# Reading the interface between a minibinder and ribosomal protein uL6

The target is bacterial large ribosomal subunit protein uL6: MSKIGKKPIIIKDGVEVKINNKTVAVKGPKGELSYTLLDGVNAKVNEGSLEVSIDNDEKRNLRGLTRTLISNMIEGVTTGYEKKLLVIGVGYAAKKEGKGIQLSLGLSHKINFEIPASIQYEVEQDQKGNYVITLKSIDKQYLGEVASKIRDLKKPEPYKGKGIRYFDEVVKLKAGKTAKK

The starting design is a 92-residue minibinder: MLWEAELRVERMEIDGITIVSLIIMAIPDDPDEKPIRLVENIELPKGEDLTKEEIKEKVKEILKKRGIKLSGPVRVYTKGGELEDVLEVDTN

Modelled complex:
């Protein structure tokens, strides 16, 4: 028995939830998301909350998945999701170019990374001269996967920390052979 | 108002069935309008899939039902945001 799947979802202020013919539609300040329920999975709105139920206990995993997806939809249309990436390294740079971001990462060529239109992005330089890439979307999983792909272009190296990291990522550096500070 | 559409096709096996999820993100050309994400789930017997033509027809049906008129082809992306295909879909 999945306890998560039974737990009601709180519908935040400013969110409209409608359920019509197996379709759950969630509308908020940042957009609209809809999701078609599978056979044997039901949803009901009850005084500011949404409950997911199943016709048959054999579908308990599907209930849990459905509850999680709908909960993420509600957060997505209200707060939205954001990921920030920090590009660190002498000679490393990022800028908006075409339908995405052009990155200079110390390779023989610049990298052009196309950003899907459903993801908002900005590139700026911080006070230390590092480049900051900000990604935003109403789709939590998609945003995370795209951000991960950008980070993978140049993972932080262990001695100087050059590369692309999440803004909140702690990168442990190995000690060099230099004896003085 | 015209829309730019992106498609992801996700597949999973859960509780003895195969689910093919068509995830459509529609972005309006009007800056005052908000994006819409549509998820259509198709149940199939375990191990089965949809052909490209079946997906194209389903996407066309979904967009027409919502009255979404496209500014160009539907761009198909991997889960990591890499463009893998385009579908010419007539919604007029």
């Amino acid at each position: 028995m999945s306890k998560i799947g039974k737990k009601p979802i709180i519908i935040k202020d400013g969110v409209e939830v409608k359920i019509n013919n197996k379709t759950v539609a969630v509308k908020g300040p940042k957009g609209e998301l809809s999701y078609t329920l599978l056979d044997g999975v039901n949803a009901k709105v009850n005084e500011g909350s949404l409950e997911v139920s199943i016709d048959n206990d054999e579908k308990r995993n599907l209930r849990g998945l459905t509850r999680t997806l709908i909960s993420n939809m509600i957060e997505g249309v209200t707060t939205g999701y954001e990921k920030k990436l920090l590009v660190i390294g002498v000679g490393y740079a990022a800028k908006k170019e075409g339908k995405g971001i052009q990155l200079s990462l110390g390779l023989s060529h610049k990298i052009n990374f196309e950003i899907p239109a459903s993801i908002q992005y900005e590139v700026e330089q911080d006070q230390k001269g590092n480049y900051v890439i900000t990604l935003k979307s109403i789709d939590k999983q998609y945003l995370g996967e795209v951000a991960s792909k950008i980070r993978d272009l140049k993972k932080p190296e262990p001695y100087k920390g050059k590369g692309i990291r999440y803004f909140d990522e702690v990168v442990k550096l190995k000690a060099g052979k230099t004896a003085k500070k | 108002m015209l829309w730019e559409a992106e498609l992801r096709v996700e597949r999973m096996e859960i509780d003895g069935i195969t689910i093919v999820s068509l995830i459509i993100m529609a972005i309006p050309d009007d800056p005052d309008e908000k994006p819409i994400r549509l998820v259509e789930n198709i149940e199939l017997p375990k191990g089965e899939d949809l052909t490209k033509e079946e997906i194209k027809e389903k996407v066309k049906e979904i967009l027409k039902k919502r009255g979404i008129k496209l500014s160009g082809p539907v761009r198909v992306y991997t889960k990591g945001g890499e463009l893998e295909d385009v579908l010419e879909v007539d919604t007029n």

The site centres on a strand of uL6, where E32, S34 and T36 form backbone hydrogen bonds with the binder's strand 3. To one side lie the target's Y35, L38, L62 and L65. To the other lie its P116, A117, S118, I138 and D139, along with a helix bearing Y142, E145, V146 and K149.

Every verdict on binding is a prediction from a modelled interface, so structures and outcomes alike are computed, not measured. Each mutant is built on and compared with the template, meaning the best design so far.

## Binder strands 2 and 3 and the loop between them

Does I27M, in strand 2, make this design a better binder?

Prediction: No, it is about the same. Isoleucine and methionine both rest against target A117 and S118, which suggests that either nonpolar shape can cover this patch. The template keeps I27.

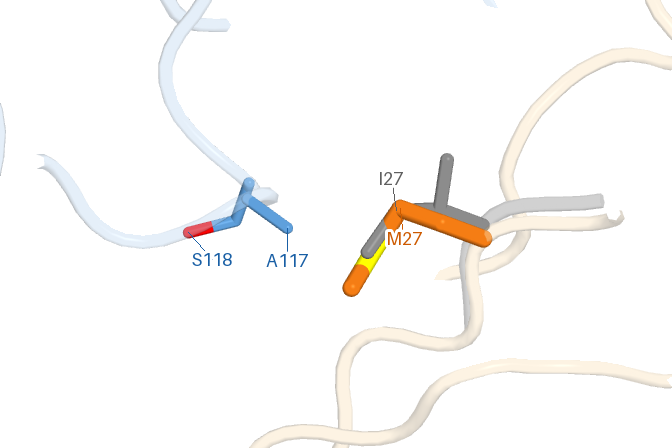
I27M beside target A117 and S118, with the old side chain in gray, the new one in orange and target residues in blue. The close-ups each come from a single predicted structure, whose polar contacts are dashed; the discussion ignores those that don't recur across predictions.

Judge the V39T mutant, altered in strand 3: does binding to uL6 drop?

Prediction: No, it climbs. Threonine keeps valine's backbone pairing with target S34 and T36 and its packing against Y35. Both side chains branch at the beta carbon, a shape that suits strands, but threonine trades a methyl for a hydroxyl.

The contacts do not explain the gain. No new one appears, an additional hydrogen bond to target T36 drops out of this model, and binder I36 loses touch with target E32. V39T joins the template.

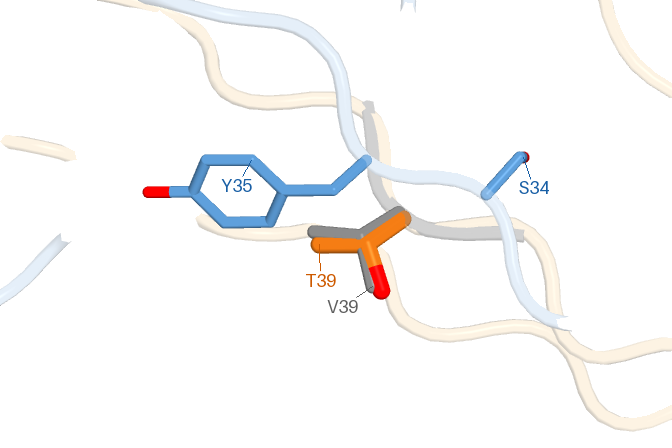
V39T with target S34 and Y35.

Is the design a worse binder than the template after the loop substitution D32S?

Prediction: No, it binds about the same. Neither aspartate nor serine makes lasting contact with uL6, so removing this negative charge seems to matter little. D32 stays.

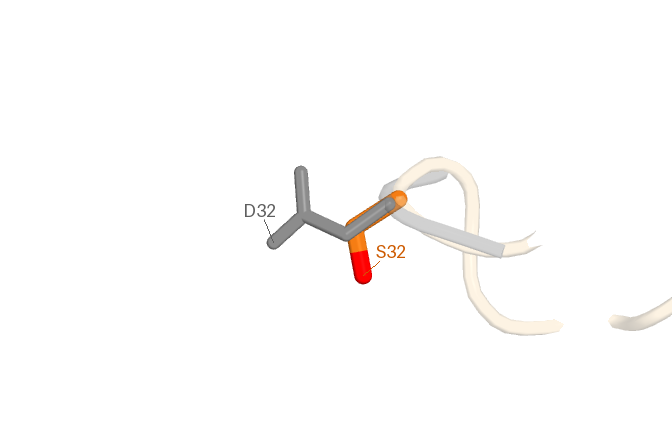
D32S, with no target residue near enough to draw.

Does E40Q, in strand 3, leave uL6 bound more firmly than the template does?

Prediction: No, about as firmly. Glutamate only grazes target T36, as does its neutral counterpart glutamine. Side chains alternate between the faces of a strand, so a residue can have little to do even between two closely engaged neighbours. The template keeps E40.

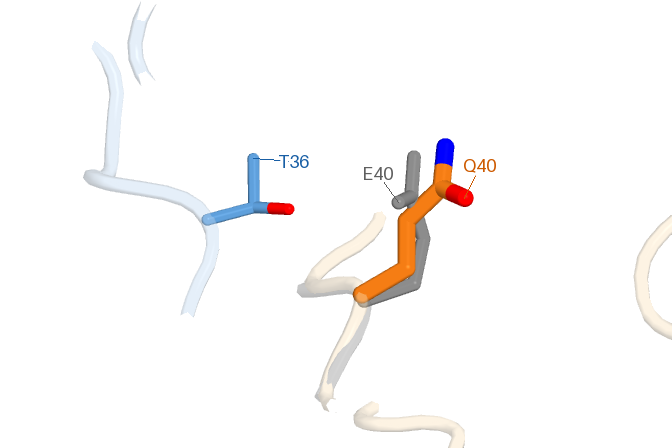
E40Q beside target T36.

## The target's helices and the surface around its Y35

True or false: the loop substitution G81L would impair recognition of uL6?

Prediction: True, recognition would be impaired. Glycine lies just within reach of target E114, P116, Y142 and V146. Leucine presses against Y142 and V146, but binder Y77 loses its contact with target P116, and binder E10 ends up near target E145, another negative charge.

A plausible reading is that making room for leucine disturbs the surrounding fit, costing more than the new hydrophobic contact returns. G81 stays.

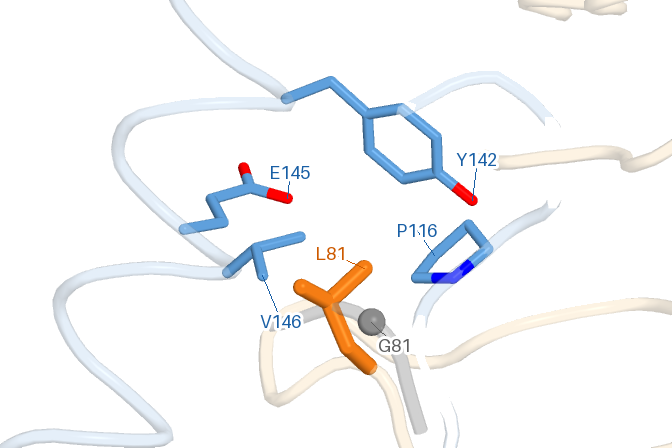
G81L with target P116, Y142, E145 and V146.

Does N41F, in strand 3, make for a better binder?

Prediction: No, a far worse one. Asparagine lies against target Y35 and L38 while hydrogen bonding to Y35 and the backbone of T36. Phenylalanine keeps the packing and extends it to target L65 and L69, but its ring cannot form those hydrogen bonds.

Although the surroundings are rich in leucine, the position appears to need a small polar group that fastens it to the target's strand. The template keeps N41.

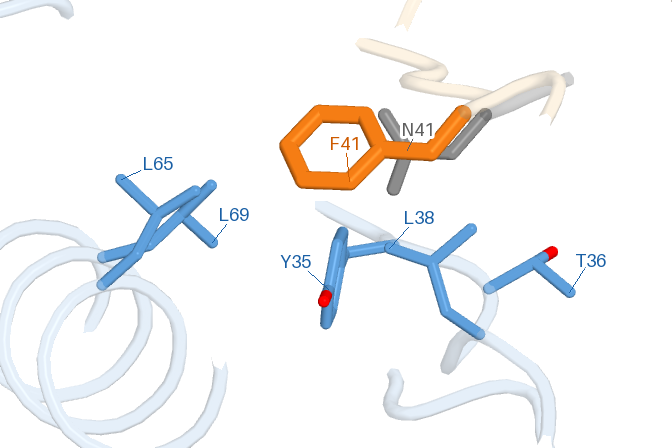
N41F among target Y35, T36, L38, L65 and L69.

Judge the E40D mutant, back in strand 3: does binding drop?

Prediction: No, it holds steady. Aspartate keeps the charge on a shorter side chain and, like glutamate, only skims target T36. Shortening seems to matter as little as neutralizing did, and E40 remains.

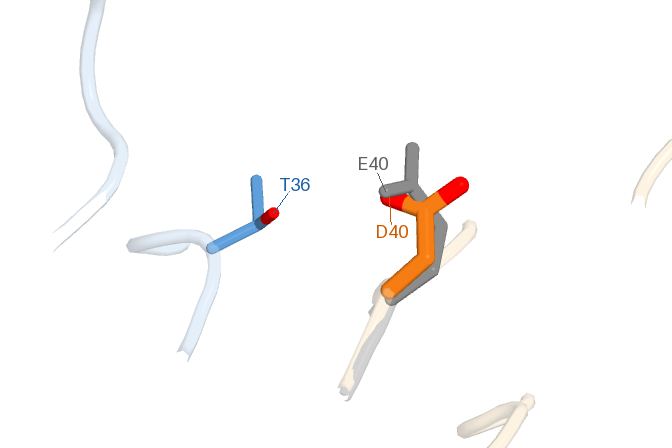
E40D beside target T36.

Does the loop substitution D15N leave a worse binder than the template?

Prediction: No, it binds better. Aspartate sits against target K59 and N61, hydrogen bonding to N61 and to the backbone of N61 and L62. Asparagine has only light contact with target E58, K59, N61 and L62.

These thinner contacts do not account for the improvement. Perhaps a neutral amide is easier to withdraw from water than a carboxylate, or is more comfortable near the target's acidic E58. D15N joins V39T in the template.

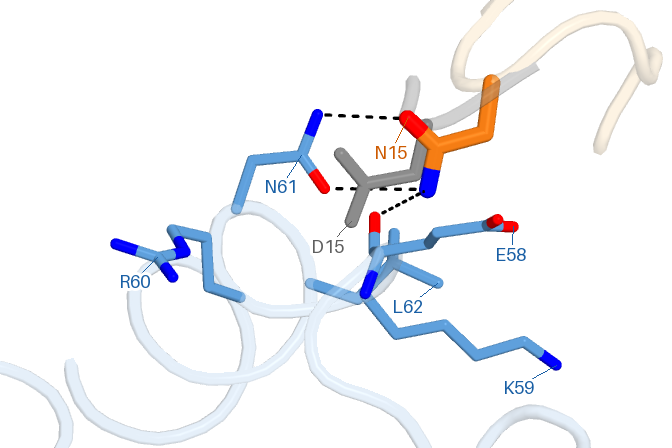
D15N with target E58, K59, R60, N61 and L62.

## The target's paired strand and the region around its I138

True or false: K34L, in the loop before strand 3, would impair recognition?

Prediction: False; recognition stays steady. Lysine lies against target K30 and G31, and leucine covers both while also reaching P29. The hydrocarbon stem of lysine may already supply what this surface can use. K34 stays.

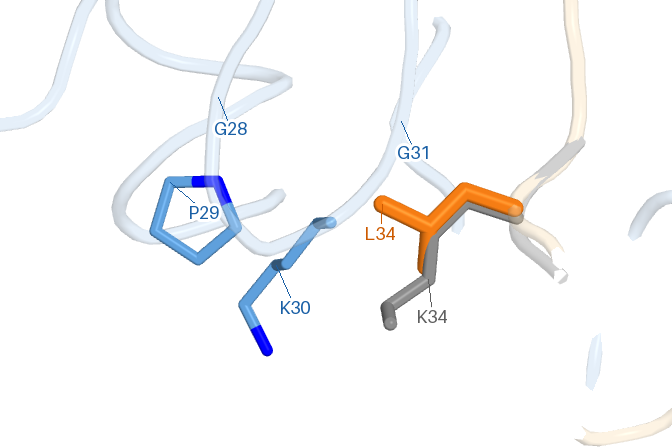
K34L with target G28, P29, K30 and G31.

With D15N now in place, does E40Q leave uL6 held more firmly?

Prediction: No, about as firmly. Once again, either side chain merely brushes target T36 from strand 3. The substitution in the loop has evidently given position 40 no new role, and the template keeps its glutamate.

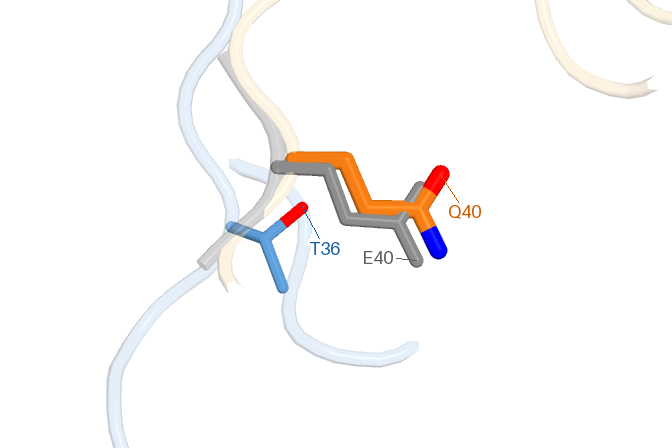
E40Q next to target T36.

Does M25I, in strand 2, improve the binder?

Prediction: No, it makes it much worse. Methionine touches target S118 and I138, whereas isoleucine keeps S118 but meets Y142 in place of I138.

Both residues are hydrophobic and similar in size, so shape is the likely difference. A long, flexible methionine can reach where a side chain branched near the backbone may fit poorly. M25 is retained.

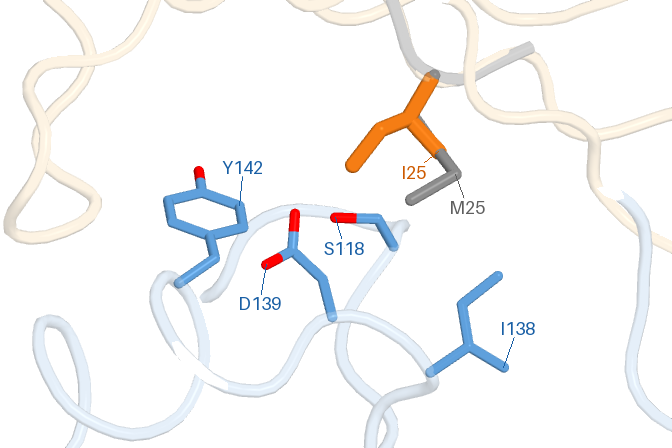
M25I with target S118, I138, D139 and Y142.

Judge the loop mutant G80Y: does binding to the target fall?

Prediction: No, it holds steady. Glycine has only glancing contact with target F113, E145, V146 and K149. Tyrosine settles against E145 and K149, and binder E82 gains a salt bridge to target K149.

The added contacts bring no clear benefit, possibly because these charged residues are already well served by water. The ring is tolerated, unlike leucine at neighbouring position 81, but the template keeps G80.

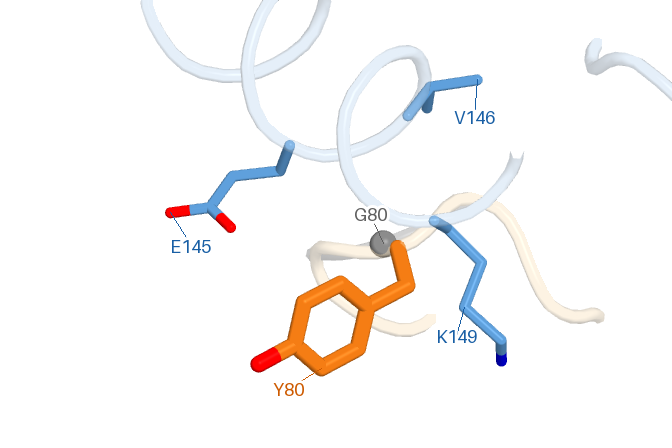
G80Y with target E145, V146 and K149.

Is the binder worse than the template after P35I, just before strand 3?

Prediction: No, it binds better. Proline contributes a backbone hydrogen bond with target E32. Isoleucine preserves it and adds packing against target S118 and I138, so the residue now engages two parts of the site.

Elsewhere, binder M25 gives up its contact with target I138, binder R37 no longer packs against target D139, and binder E82 gains a salt bridge to target K149. That bridge also appears with G80Y, without a gain, so the new nonpolar packing is the likelier cause. P35I joins the template.

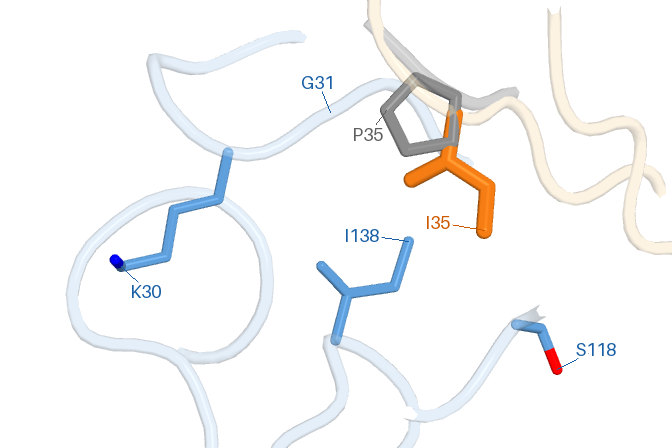
P35I with target K30, G31, S118 and I138.

## Binder strands 1 and 5 and the loop at position 51

Does E4R, in strand 1, leave the target bound more firmly than the template does?

Prediction: No, about as firmly. Glutamate and arginine each scarcely reach target A117, which may be why reversing the charge has so little effect. A salt bridge appears between binder R75 and target E114 without shifting the result. E4 stays.

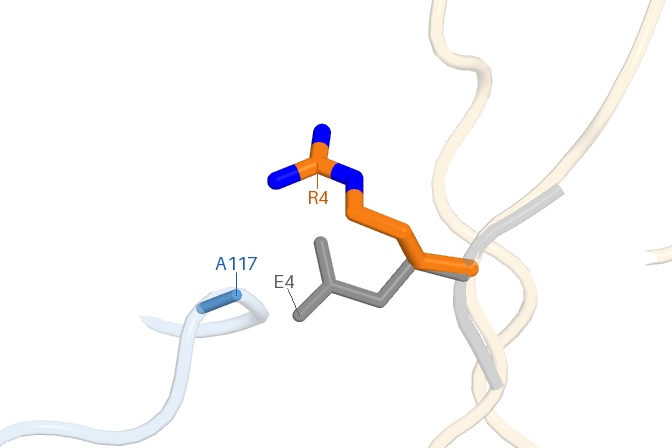
E4R beside target A117.

True or false: the loop substitution T51S would impair recognition of uL6?

Prediction: False; recognition stays about level. Serine keeps threonine's hydroxyl and drops its methyl, and neither residue has a persistent partner on the target. The template keeps T51.

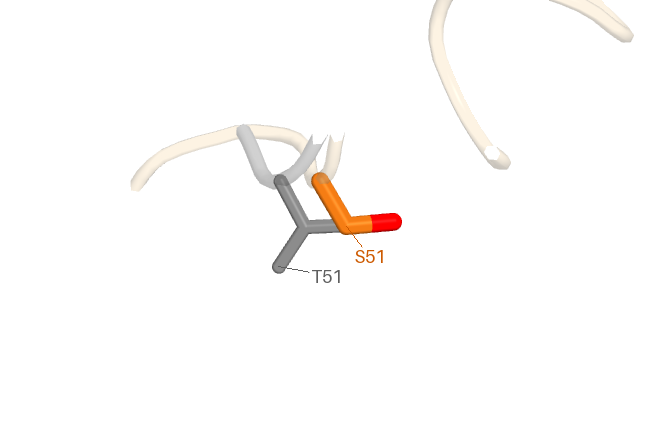
T51S, with no target residue close enough to show.

Does V86E, in strand 5, make a better binder?

Prediction: No, it is much the same. A nonpolar side chain becomes a charged one, but neither stays in contact with uL6, so the interface presumably feels little of the change. V86 remains.

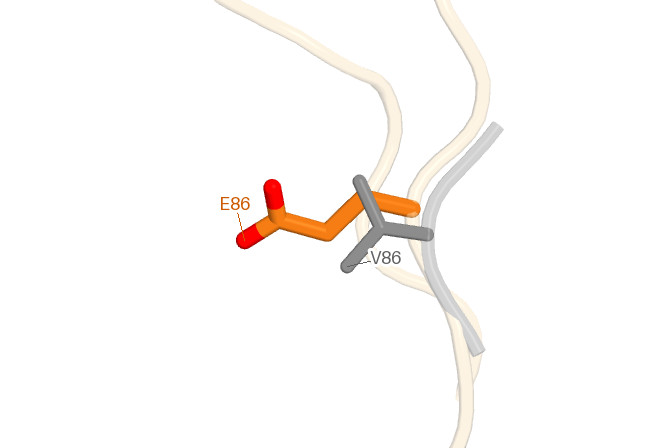
V86E, with no target residue within drawing range.

## The whole interface

The best design overall carries V39T, D15N and P35I: MLWEAELRVERMEINGITIVSLIIMAIPDDPDEKIIRLTENIELPKGEDLTKEEIKEKVKEILKKRGIKLSGPVRVYTKGGELEDVLEVDTN

It is predicted to bind far better than the starting design, and its interface is modelled with confidence. In this model, binder N15 hydrogen bonds to the backbone of target E58, and binder T39 regains the additional hydrogen bond to target T36.

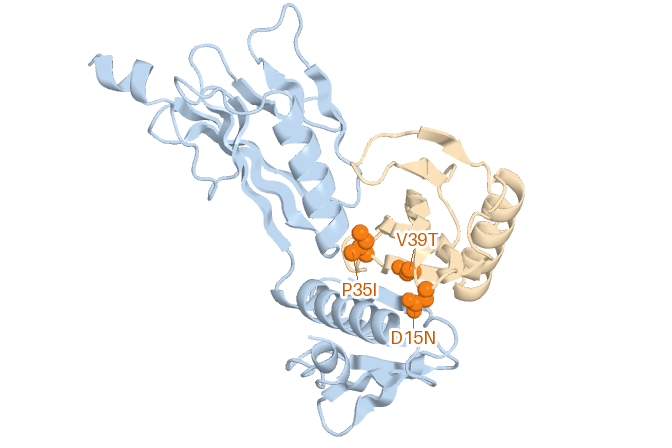
The final complex, with uL6 in pale blue, the binder in pale orange and side chains that differ from the start as orange spheres.

The predictions favor a binder that pairs its backbone with target E32, S34 and T36, here through positions 35, 37 and 39. Along that stretch they prefer isoleucine to proline at 35, where it reaches target S118 and I138, and threonine to valine at 39. They also favor a hydrogen-bonding asparagine at binder position 41, a flexible methionine at 25 and a neutral amide at 15.

Other contacts persist from start to finish, though no substitution tests them. Binder E6 hydrogen bonds to target A117 and S118, binder R8 and R37 form salt bridges with target D139, and binder R66 pairs with target E32. The binder's nonpolar M12, I14 and I19 cover target L65, L62 and L38, respectively.

The substitutions tried at binder positions 4, 27, 32, 34, 40, 51, 80 and 86 make little predicted difference. The ones to avoid are phenylalanine at 41, isoleucine at 25 and leucine at 81, even though each makes a new hydrophobic contact. On this surface of uL6, the predictions favor added packing where it suits the local shape and preserves the hydrogen bonds along the paired strand.